The target is a helix-turn-helix transcriptional regulator from Thioalkalivibrio.

Target sequence: MPDNVQDPVYLSERDIARRYGVHPKTPWYWLKSSDFPEPVRLGPRCTRWRLEDLQAWEARRAGGTE

Starting antibody Fv, numbered sequentially along its heavy chain (HC) and light chain (LC): VH: EVQLVESGGGLVQPGGSLRLSCAASGFIFSSEHIHWVRQAPGKGLEWVAVVFPKNGKANYADSVKGRFTISADTSKNTAYLQMNSLRAEDTAVYYCSRDQFLHPFILDYWGQGTLVTVSS VL: DIQMTQSPSSLSASVGDRVTITCRASQDDDIDSAWYQQKPGKAPKLLIYSADKLQSGVPSRFSGSRSGTDFTLTISSLQPEDFATYYCQQIDLDRITSTFGQGTKVEIK

In silico complex, binder last:
Amino acid sequence: MPDNVQDPVYLSERDIARRYGVHPKTPWYWLKSSDFPEPVRLGPRCTRWRLEDLQAWEARRAGGTE
Amino acid sequence: EVQLVESGGGLVQPGGSLRLSCAASGFIFSSEHIHWVRQAPGKGLEWVAVVFPKNGKANYADSVKGRFTISADTSKNTAYLQMNSLRAEDTAVYYCSRDQFLHPFILDYWGQGTLVTVSS
Amino acid sequence: DIQMTQSPSSLSASVGDRVTITCRASQDDDIDSAWYQQKPGKAPKLLIYSADKLQSGVPSRFSGSRSGTDFTLTISSLQPEDFATYYCQQIDLDRITSTFGQGTKVEIK
Repeated sequence: MPDNVQDPVYLSERDIARRYGVHPKTPWYWLKSSDFPEPVRLGPRCTRWRLEDLQAWEARRAGGTE
Repeated sequence: EVQLVESGGGLVQPGGSLRLSCAASGFIFSSEHIHWVRQAPGKGLEWVAVVFPKNGKANYADSVKGRFTISADTSKNTAYLQMNSLRAEDTAVYYCSRDQFLHPFILDYWGQGTLVTVSS
Repeated sequence: DIQMTQSPSSLSASVGDRVTITCRASQDDDIDSAWYQQKPGKAPKLLIYSADKLQSGVPSRFSGSRSGTDFTLTISSLQPEDFATYYCQQIDLDRITSTFGQGTKVEIK
């Protein structure tokens, strides 16, 4: 995948693991177990999450936590 | 404080059924995952099942798949384990437990356990 | 499925001893892990998560480590309250399952 940080940012499962301090399998588990955002398919074997979707999800969790 | 309280254990004959309850408090029930773990007398721990209250989906250990059903009622902050076609090897103390969302399957809070005895 | 082999099954030790308990997983990839302590008649208590992270409120004499498929719990200086049974746990997020080791009973010598 091209890396262009001035345009939409896409994160791999390893990027998500670093972002949240979790195991790289965790984002796939969260798809099955929660309302974690669906990834997008950018090409063969290239599946990524949009940063803006992750940030929206983060905001929803922060606003809904007690 | 986080609390999990199991109930519904008892004596049942092979082939019978029993429903366990896990009453939860002290956390947002719909945001966490609930597990059942069992321990046969004098034996080790065996993971049984997980339910995701957010979407109602579940998964099971092979030893119970097709016979046990885990579920969650978010209006009552309660998880259930419906056990059908019970066998002697299902005799155990059944614990309800919660995982940490950031660390799936890491069981940080446990109930006191409820005993299920399957005997003729 | 991931198979877990925990050793030893039991050990005798004195207060002050260094105690090491090992778990070996049958597969290396896709594994997260934890360690639990259980005393008779009580529910298990989480000690270590993510192989080496200490749970809040657990004394620093407990530590965990990983080398490949080998996971180790160490008690640096055994205390009277540490006589218990210890379980390792492996987690398979792809299969959405978990496996516990068979347990290690730590007894007073």

All structures and binding outcomes described here are computed predictions, not measurements.

The first candidate combines HC Pro104Ala, HC Phe105Asn and LC Asp94Leu, and is predicted to impair binding relative to the starting design. LC Leu94 gives up a salt bridge with target Lys25, instead packing against target Trp28 and making a backbone hydrogen bond to target Lys32. In CDR-H3, HC Ala104 loses touch with target Thr26, while HC Asn105 replaces packing on target Tyr29 with a hydrogen bond. Reduced nonpolar contact may contribute, but the mutations cannot be separated. The starting design remains the current lead.

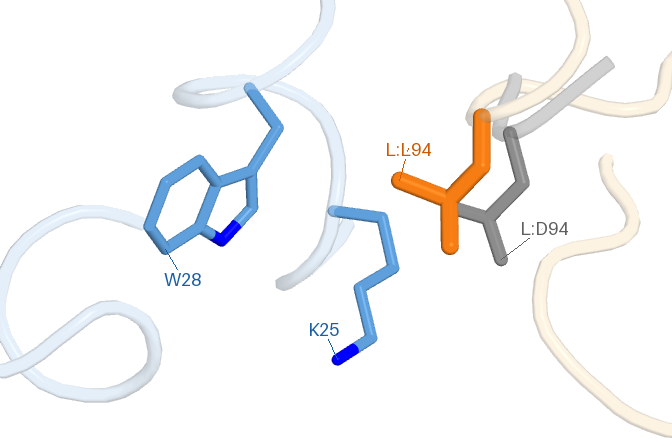
LC Asp94Leu is shown with target Lys25 and Trp28, with the old side chain gray, the new one orange and target residues blue. Each close-up shows one of several predicted models, with close polar atoms joined by dashes; the text goes by what most predictions agree on, which may be fewer bonds.

With HC Asn55Lys and LC Asp32Tyr, the modelled interaction gets stronger. In CDR-H2, HC Asn55 hydrogen-bonds to the backbone of target Lys32; the longer lysine bonds to the target Leu31 backbone and lies along Lys32, Ser33 and Ser34. In CDR-L1, LC Tyr32 reaches target Thr26 with a hydrogen bond, where aspartate has no stable contact. HC Glu32 also gains a salt bridge with target Arg61. Added reach plausibly helps, and both mutations enter the current lead.

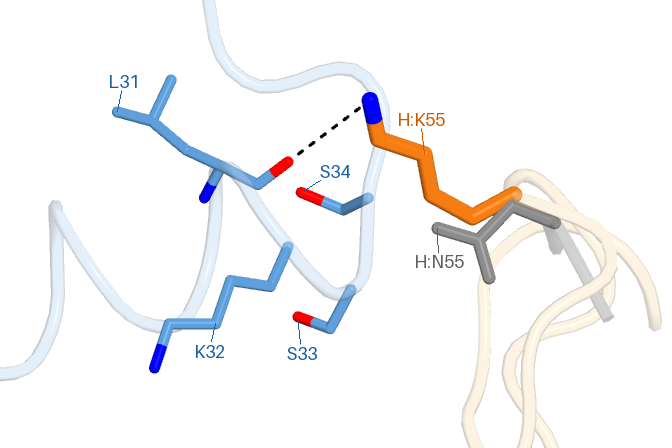
HC Asn55Lys is shown with target Leu31, Lys32, Ser33 and Ser34.

Introducing HC Lys55Val and LC Asp30Ser leaves predicted binding essentially unchanged. HC Val55 still rests against target Ser33 and Ser34 but loses the hydrogen bond to Leu31, and LC Ser30 loses a backbone hydrogen bond to target His23. Neither bond appears essential, although new packing of HC His33 on target Tyr29 may compensate. The current lead is retained.

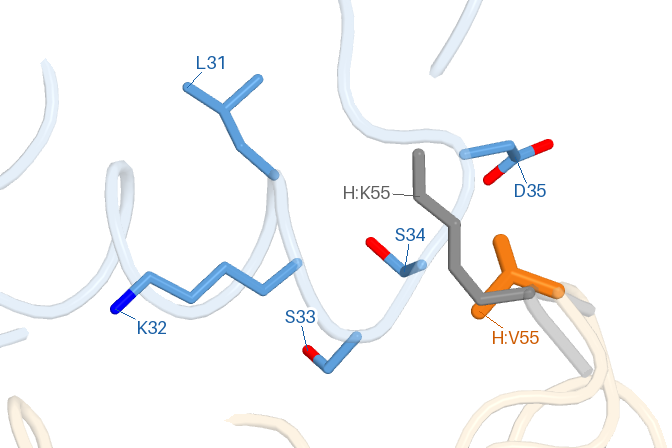
HC Lys55Val is shown with target residues Leu31 to Asp35.

The candidate carrying HC Ile28Arg, Ser31Asp and His103Gln is predicted to improve binding. In CDR-H1, HC Ile28 contacts only target Gly64, whereas arginine adds contact with target Glu66 and donates a hydrogen bond to the Arg60 backbone. HC Asp31 preserves a backbone hydrogen bond to target Arg61, and HC Gln103, like histidine, only grazes target Gly21. The arginine shows the clearest change in contacts, but its share is not isolated. All three mutations join the current lead.

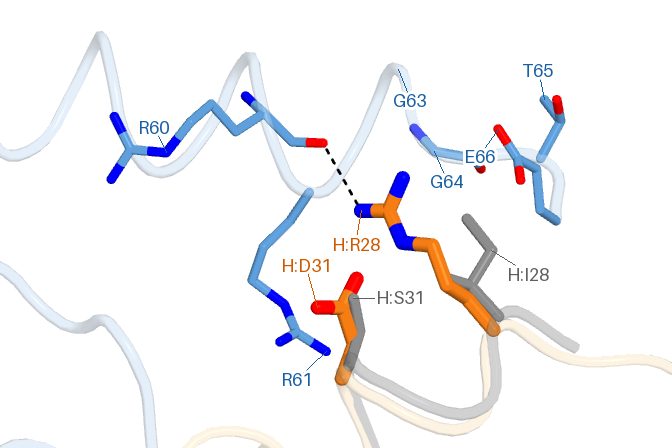
HC Ile28Arg and Ser31Asp are shown with target Arg60, Arg61 and Gly63 to Glu66.

LC Tyr32Glu together with LC Ile96Met has little effect on the modelled interaction. In this comparison, both tyrosine and glutamate at LC position 32 lie against target His23, suggesting that the contact does not require a ring. In CDR-L3, LC Met96 keeps the packing on target Tyr29 and extends to Lys32, without an evident net benefit. Neither mutation is kept.

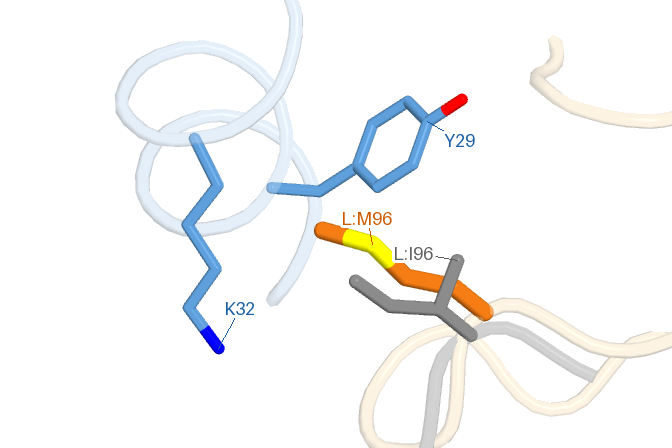
LC Ile96Met is shown with target Tyr29 and Lys32.

Pairing HC Lys57Asn with LC Tyr32Lys is predicted to diminish binding. HC Asn57 turns a marginal contact with target Lys32 into a hydrogen bond to its backbone, and LC Lys32 still touches target His23. Elsewhere, however, HC Arg28, Asp31 and Glu32 lose their polar links to target Arg60 and Arg61. These losses may outweigh the new bonds, though the local contacts do not explain why they occur. The current lead stays.

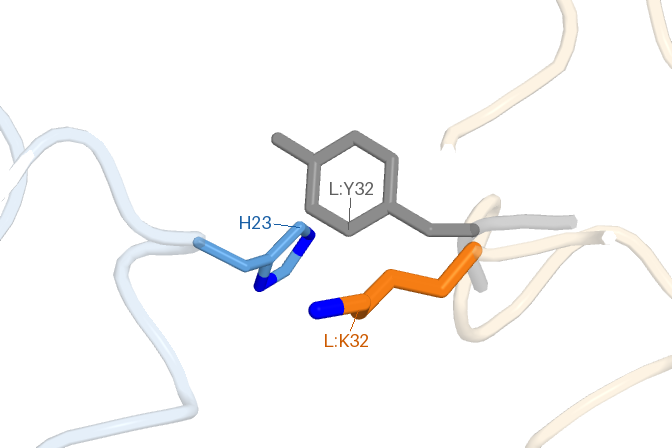
LC Tyr32Lys is shown with target His23.

The modelled interaction gets weaker with HC Arg28Ser and LC Ile96Val. The short HC Ser28 loses the hydrogen bond to target Arg60 and the packing on Glu66, and only brushes Gly64. LC Val96 contacts target Tyr29 as isoleucine does. Looser contact with the target's C-terminal segment is a possible cause, although the smaller valine may also matter. This candidate is set aside.

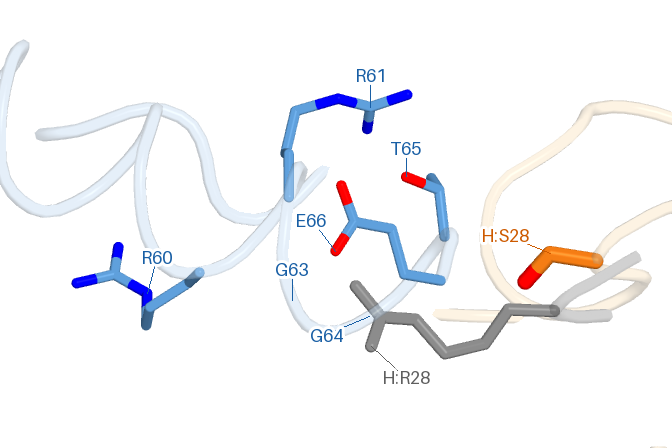
HC Arg28Ser is shown with target Arg60, Arg61 and Gly63 to Glu66.

Next, HC Arg28Ile, HC His33Asn and LC Tyr32Trp are predicted to impair binding. HC Ile28 makes no lasting contact, and neighboring HC Asp31 and Glu32 release target Arg61. HC Asn33 trades histidine's packing and hydrogen bond at target Ser33 for a hydrogen bond to Tyr29, while LC Trp32 stays against target His23. Much of CDR-H1 thus disengages, a likely source of the decline. The current lead is unchanged.

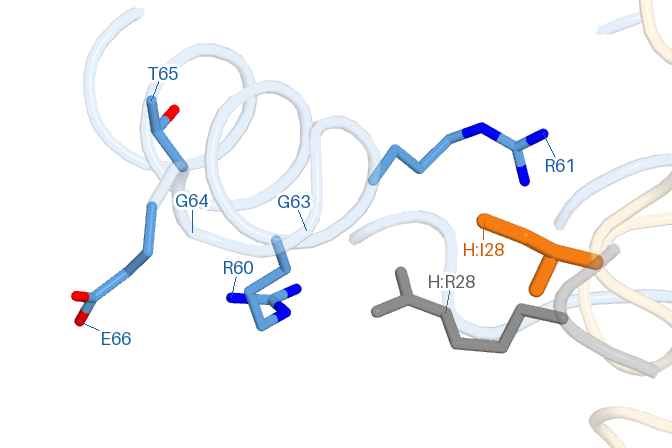
HC Arg28Ile is shown with target Arg60, Arg61 and Gly63 to Glu66.

A candidate with HC Arg28Thr, Lys57Glu and Phe101Pro is predicted to diminish binding sharply. In CDR-H3, HC Phe101 packs against target Trp30, Ser34, Trp57 and Arg61 and makes a backbone hydrogen bond to Trp30. Proline keeps none of this, and it lacks the large ring that suits an aromatic patch. HC Thr28 also loses contact, HC Glu57 remains peripheral, and the CDR-H1 links to target Arg61 disappear. The mutations are discarded.

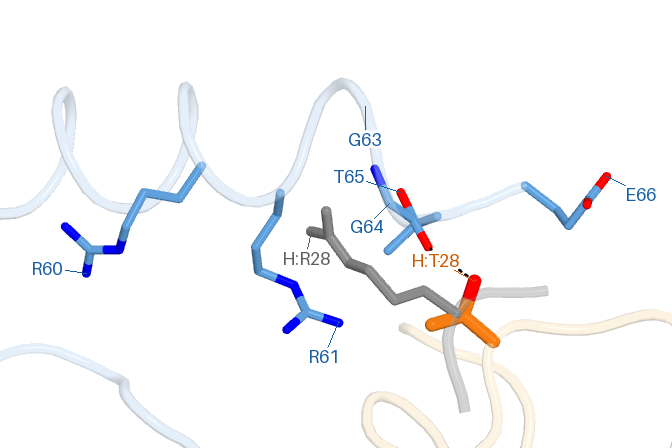
HC Arg28Thr is shown with target Arg60, Arg61 and Gly63 to Glu66.

HC Arg28Thr combined with HC Lys57Thr leaves predicted binding about the same. HC Thr28 gives up target Arg60 and Glu66 but packs on Gly64 and hydrogen-bonds to its backbone, while HC Thr57 stays at the fringe of target Lys32. Arginine is therefore replaceable here, which points to HC Phe101Pro or Lys57Glu as the main liability in the previous candidate. The current lead holds.

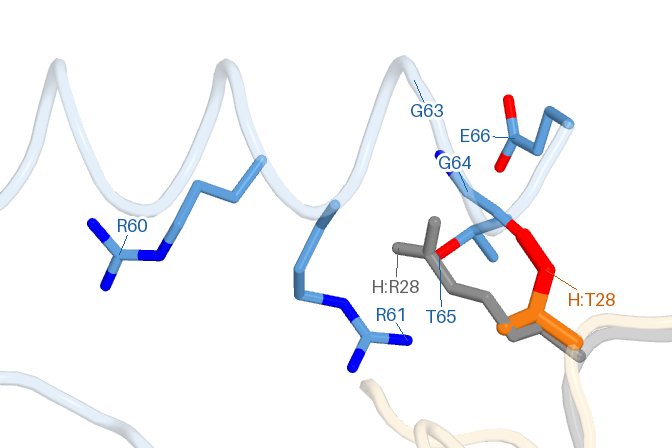
HC Arg28Thr is shown with target Arg60, Arg61 and Gly63 to Glu66.

The combination of HC His33Tyr and Phe105Met is predicted to boost binding. HC His33 contacts only target Ser33, whereas the larger tyrosine spans Tyr29, Ser33 and Ser34 and hydrogen-bonds to Ser33. HC Met105 largely withdraws from target Tyr29, and HC Phe52 moves from target Tyr29 and Ser33 to Ser34 and Asp35. The tyrosine's broader coverage may outweigh both the lost packing and the new proximity of HC Asp31 to like-charged target Asp35. This candidate becomes the current lead.

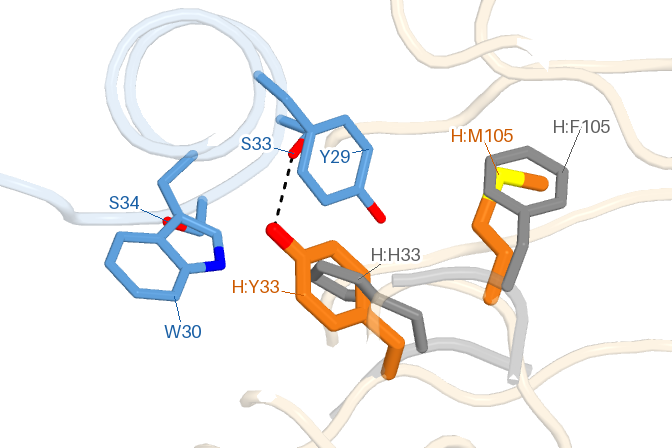
HC His33Tyr and Phe105Met are shown with target Tyr29, Trp30, Ser33 and Ser34.

With HC Phe101Gly and LC Ile96Pro, the modelled interaction gets weaker. HC Gly101 keeps the backbone hydrogen bond to target Trp30 but has no side chain to pack against Trp30, Trp57 and Arg61. LC Pro96 retains target Tyr29 and loses Lys32, and the salt bridge between HC Glu32 and target Arg61 breaks. The result is consistent with the phenylalanine ring contributing beyond its backbone bond. Neither mutation is adopted.

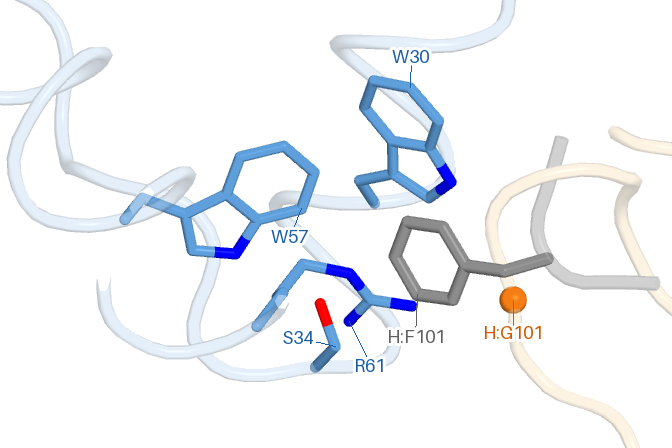
HC Phe101Gly is shown with target Trp30, Ser34, Trp57 and Arg61.

LC Asp30Ser and Asp94Ser together produce no appreciable change in predicted binding. LC position 30 has no stable contact before or after. LC Ser94 loses the salt bridge with target Lys25 but keeps its backbone hydrogen bond to target Lys32. That salt bridge seems dispensable here, perhaps because LC Asp29 also pairs with target Lys25 in the current lead, which is kept.

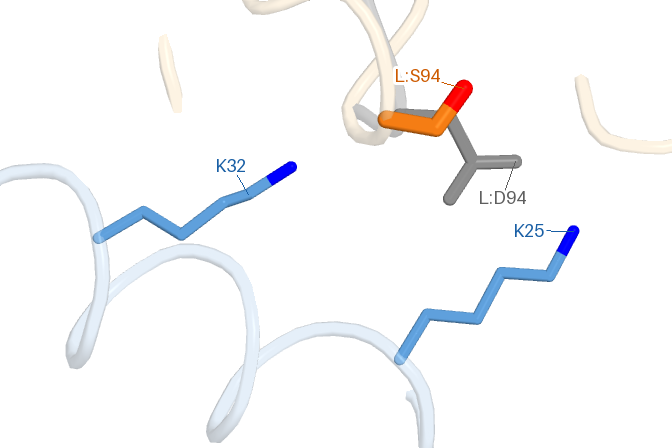
LC Asp94Ser is shown with target Lys25 and Lys32.

HC Glu32Tyr with HC Lys54Ser is predicted to impair binding severely. Two salt bridges are removed, from HC Glu32 to target Arg61 and from HC Lys54 to target Asp35, and neither neutral replacement makes a lasting contact. HC Lys57 also lets go of target Ser34. Charge pairing across this surface appears important, although the two bridges are not tested separately. The current lead stands.

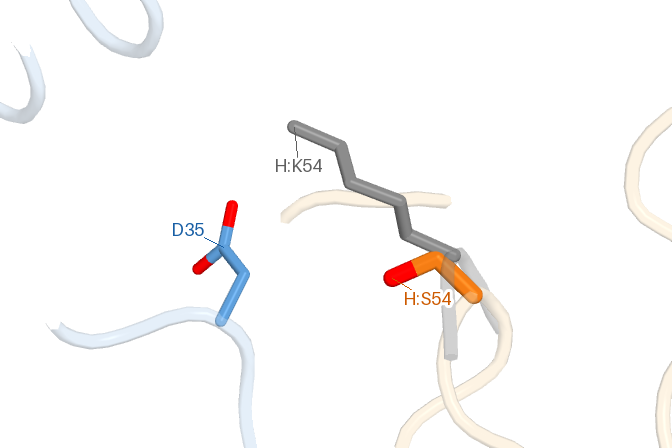
HC Lys54Ser is shown with target Asp35.

The modelled interaction gets much weaker with HC Arg28Thr, Tyr33Asn and Phe101Pro. HC Asn33 offers a hydrogen bond to target Tyr29 in place of tyrosine's broad packing. HC Pro101 retains the backbone bond to target Trp30 but loses the packing on Trp30, Trp57 and Arg61. HC position 28 goes from slight contact to none, and the antibody shifts on the target. Removing both rings probably undermines the interface, and the candidate is dropped.

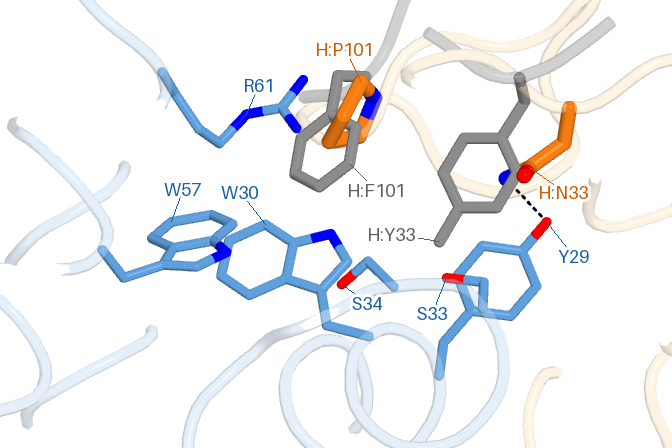
HC Phe101Pro and Tyr33Asn are shown with target Tyr29, Trp30, Ser33, Ser34, Trp57 and Arg61.

HC Arg28Asn plus HC Pro104Phe is predicted to diminish binding greatly. HC Asn28 packs on target Gly64, where arginine only skims target Arg60 to Gly64, and HC Phe104 contacts target Tyr29 as proline does. These contacts do not account for the drop. Proline may help hold CDR-H3 in shape, an inference also compatible with the earlier HC Pro104Ala candidate. The current lead is again retained.

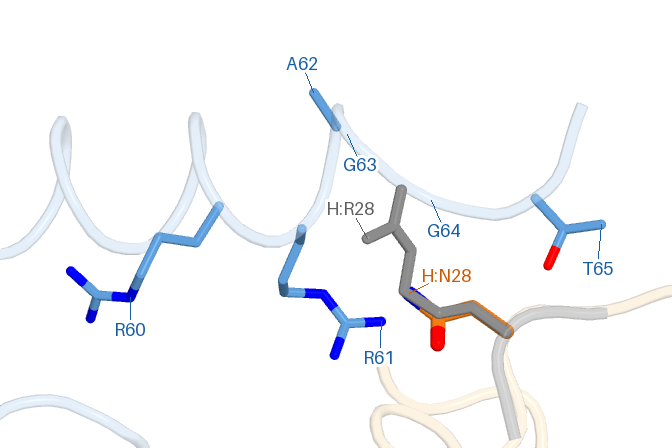
HC Arg28Asn is shown with target residues Arg60 to Thr65.

The best design overall is the lead established by HC His33Tyr and Phe105Met, which also carries HC Ile28Arg, Ser31Asp, Asn55Lys and His103Gln and LC Asp32Tyr. It is predicted to bind far more strongly than the starting design, with a confidently modelled interface.

Final sequence: VH: EVQLVESGGGLVQPGGSLRLSCAASGFRFSDEYIHWVRQAPGKGLEWVAVVFPKKGKANYADSVKGRFTISADTSKNTAYLQMNSLRAEDTAVYYCSRDQFLQPMILDYWGQGTLVTVSS VL: DIQMTQSPSSLSASVGDRVTITCRASQDDDIYSAWYQQKPGKAPKLLIYSADKLQSGVPSRFSGSRSGTDFTLTISSLQPEDFATYYCQQIDLDRITSTFGQGTKVEIK

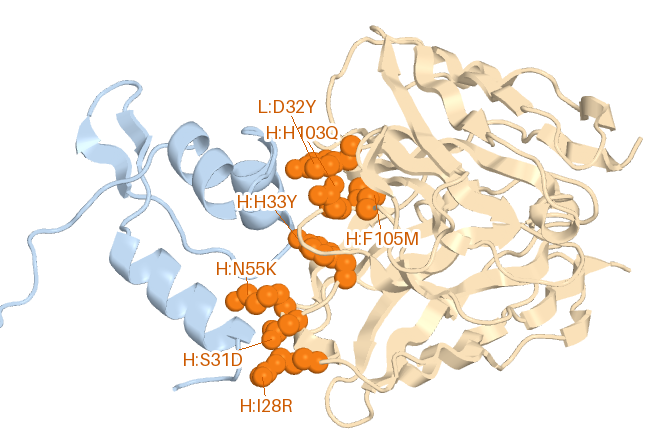
The final complex is shown with the target pale blue, the binder pale orange and side chains that differ from the start as orange spheres.

For this target, the predictions favor aromatic packing flanked by complementary charges, though each position is tested only alongside other mutations. The core is phenylalanine at HC 101 against target Trp30, Trp57 and Arg61, and tyrosine at HC 33 across target Tyr29, Ser33 and Ser34. Nonpolar HC Leu102 covers target Val22 and Trp30, while HC Pro104, LC Leu93 and LC Ile96 surround target Tyr29. The favored charges are an acid at HC 32 for target Arg61 and a base at HC 54 for target Asp35.

The periphery is more permissive. HC 28 accepts arginine or threonine, HC 55 lysine or valine, LC 32 tyrosine or glutamate, and LC 30 and 94 serine, in the combinations tried. The predictions argue against glycine or proline at HC 101, asparagine at HC 33, replacing HC Pro104, and removing both heavy-chain salt bridges together.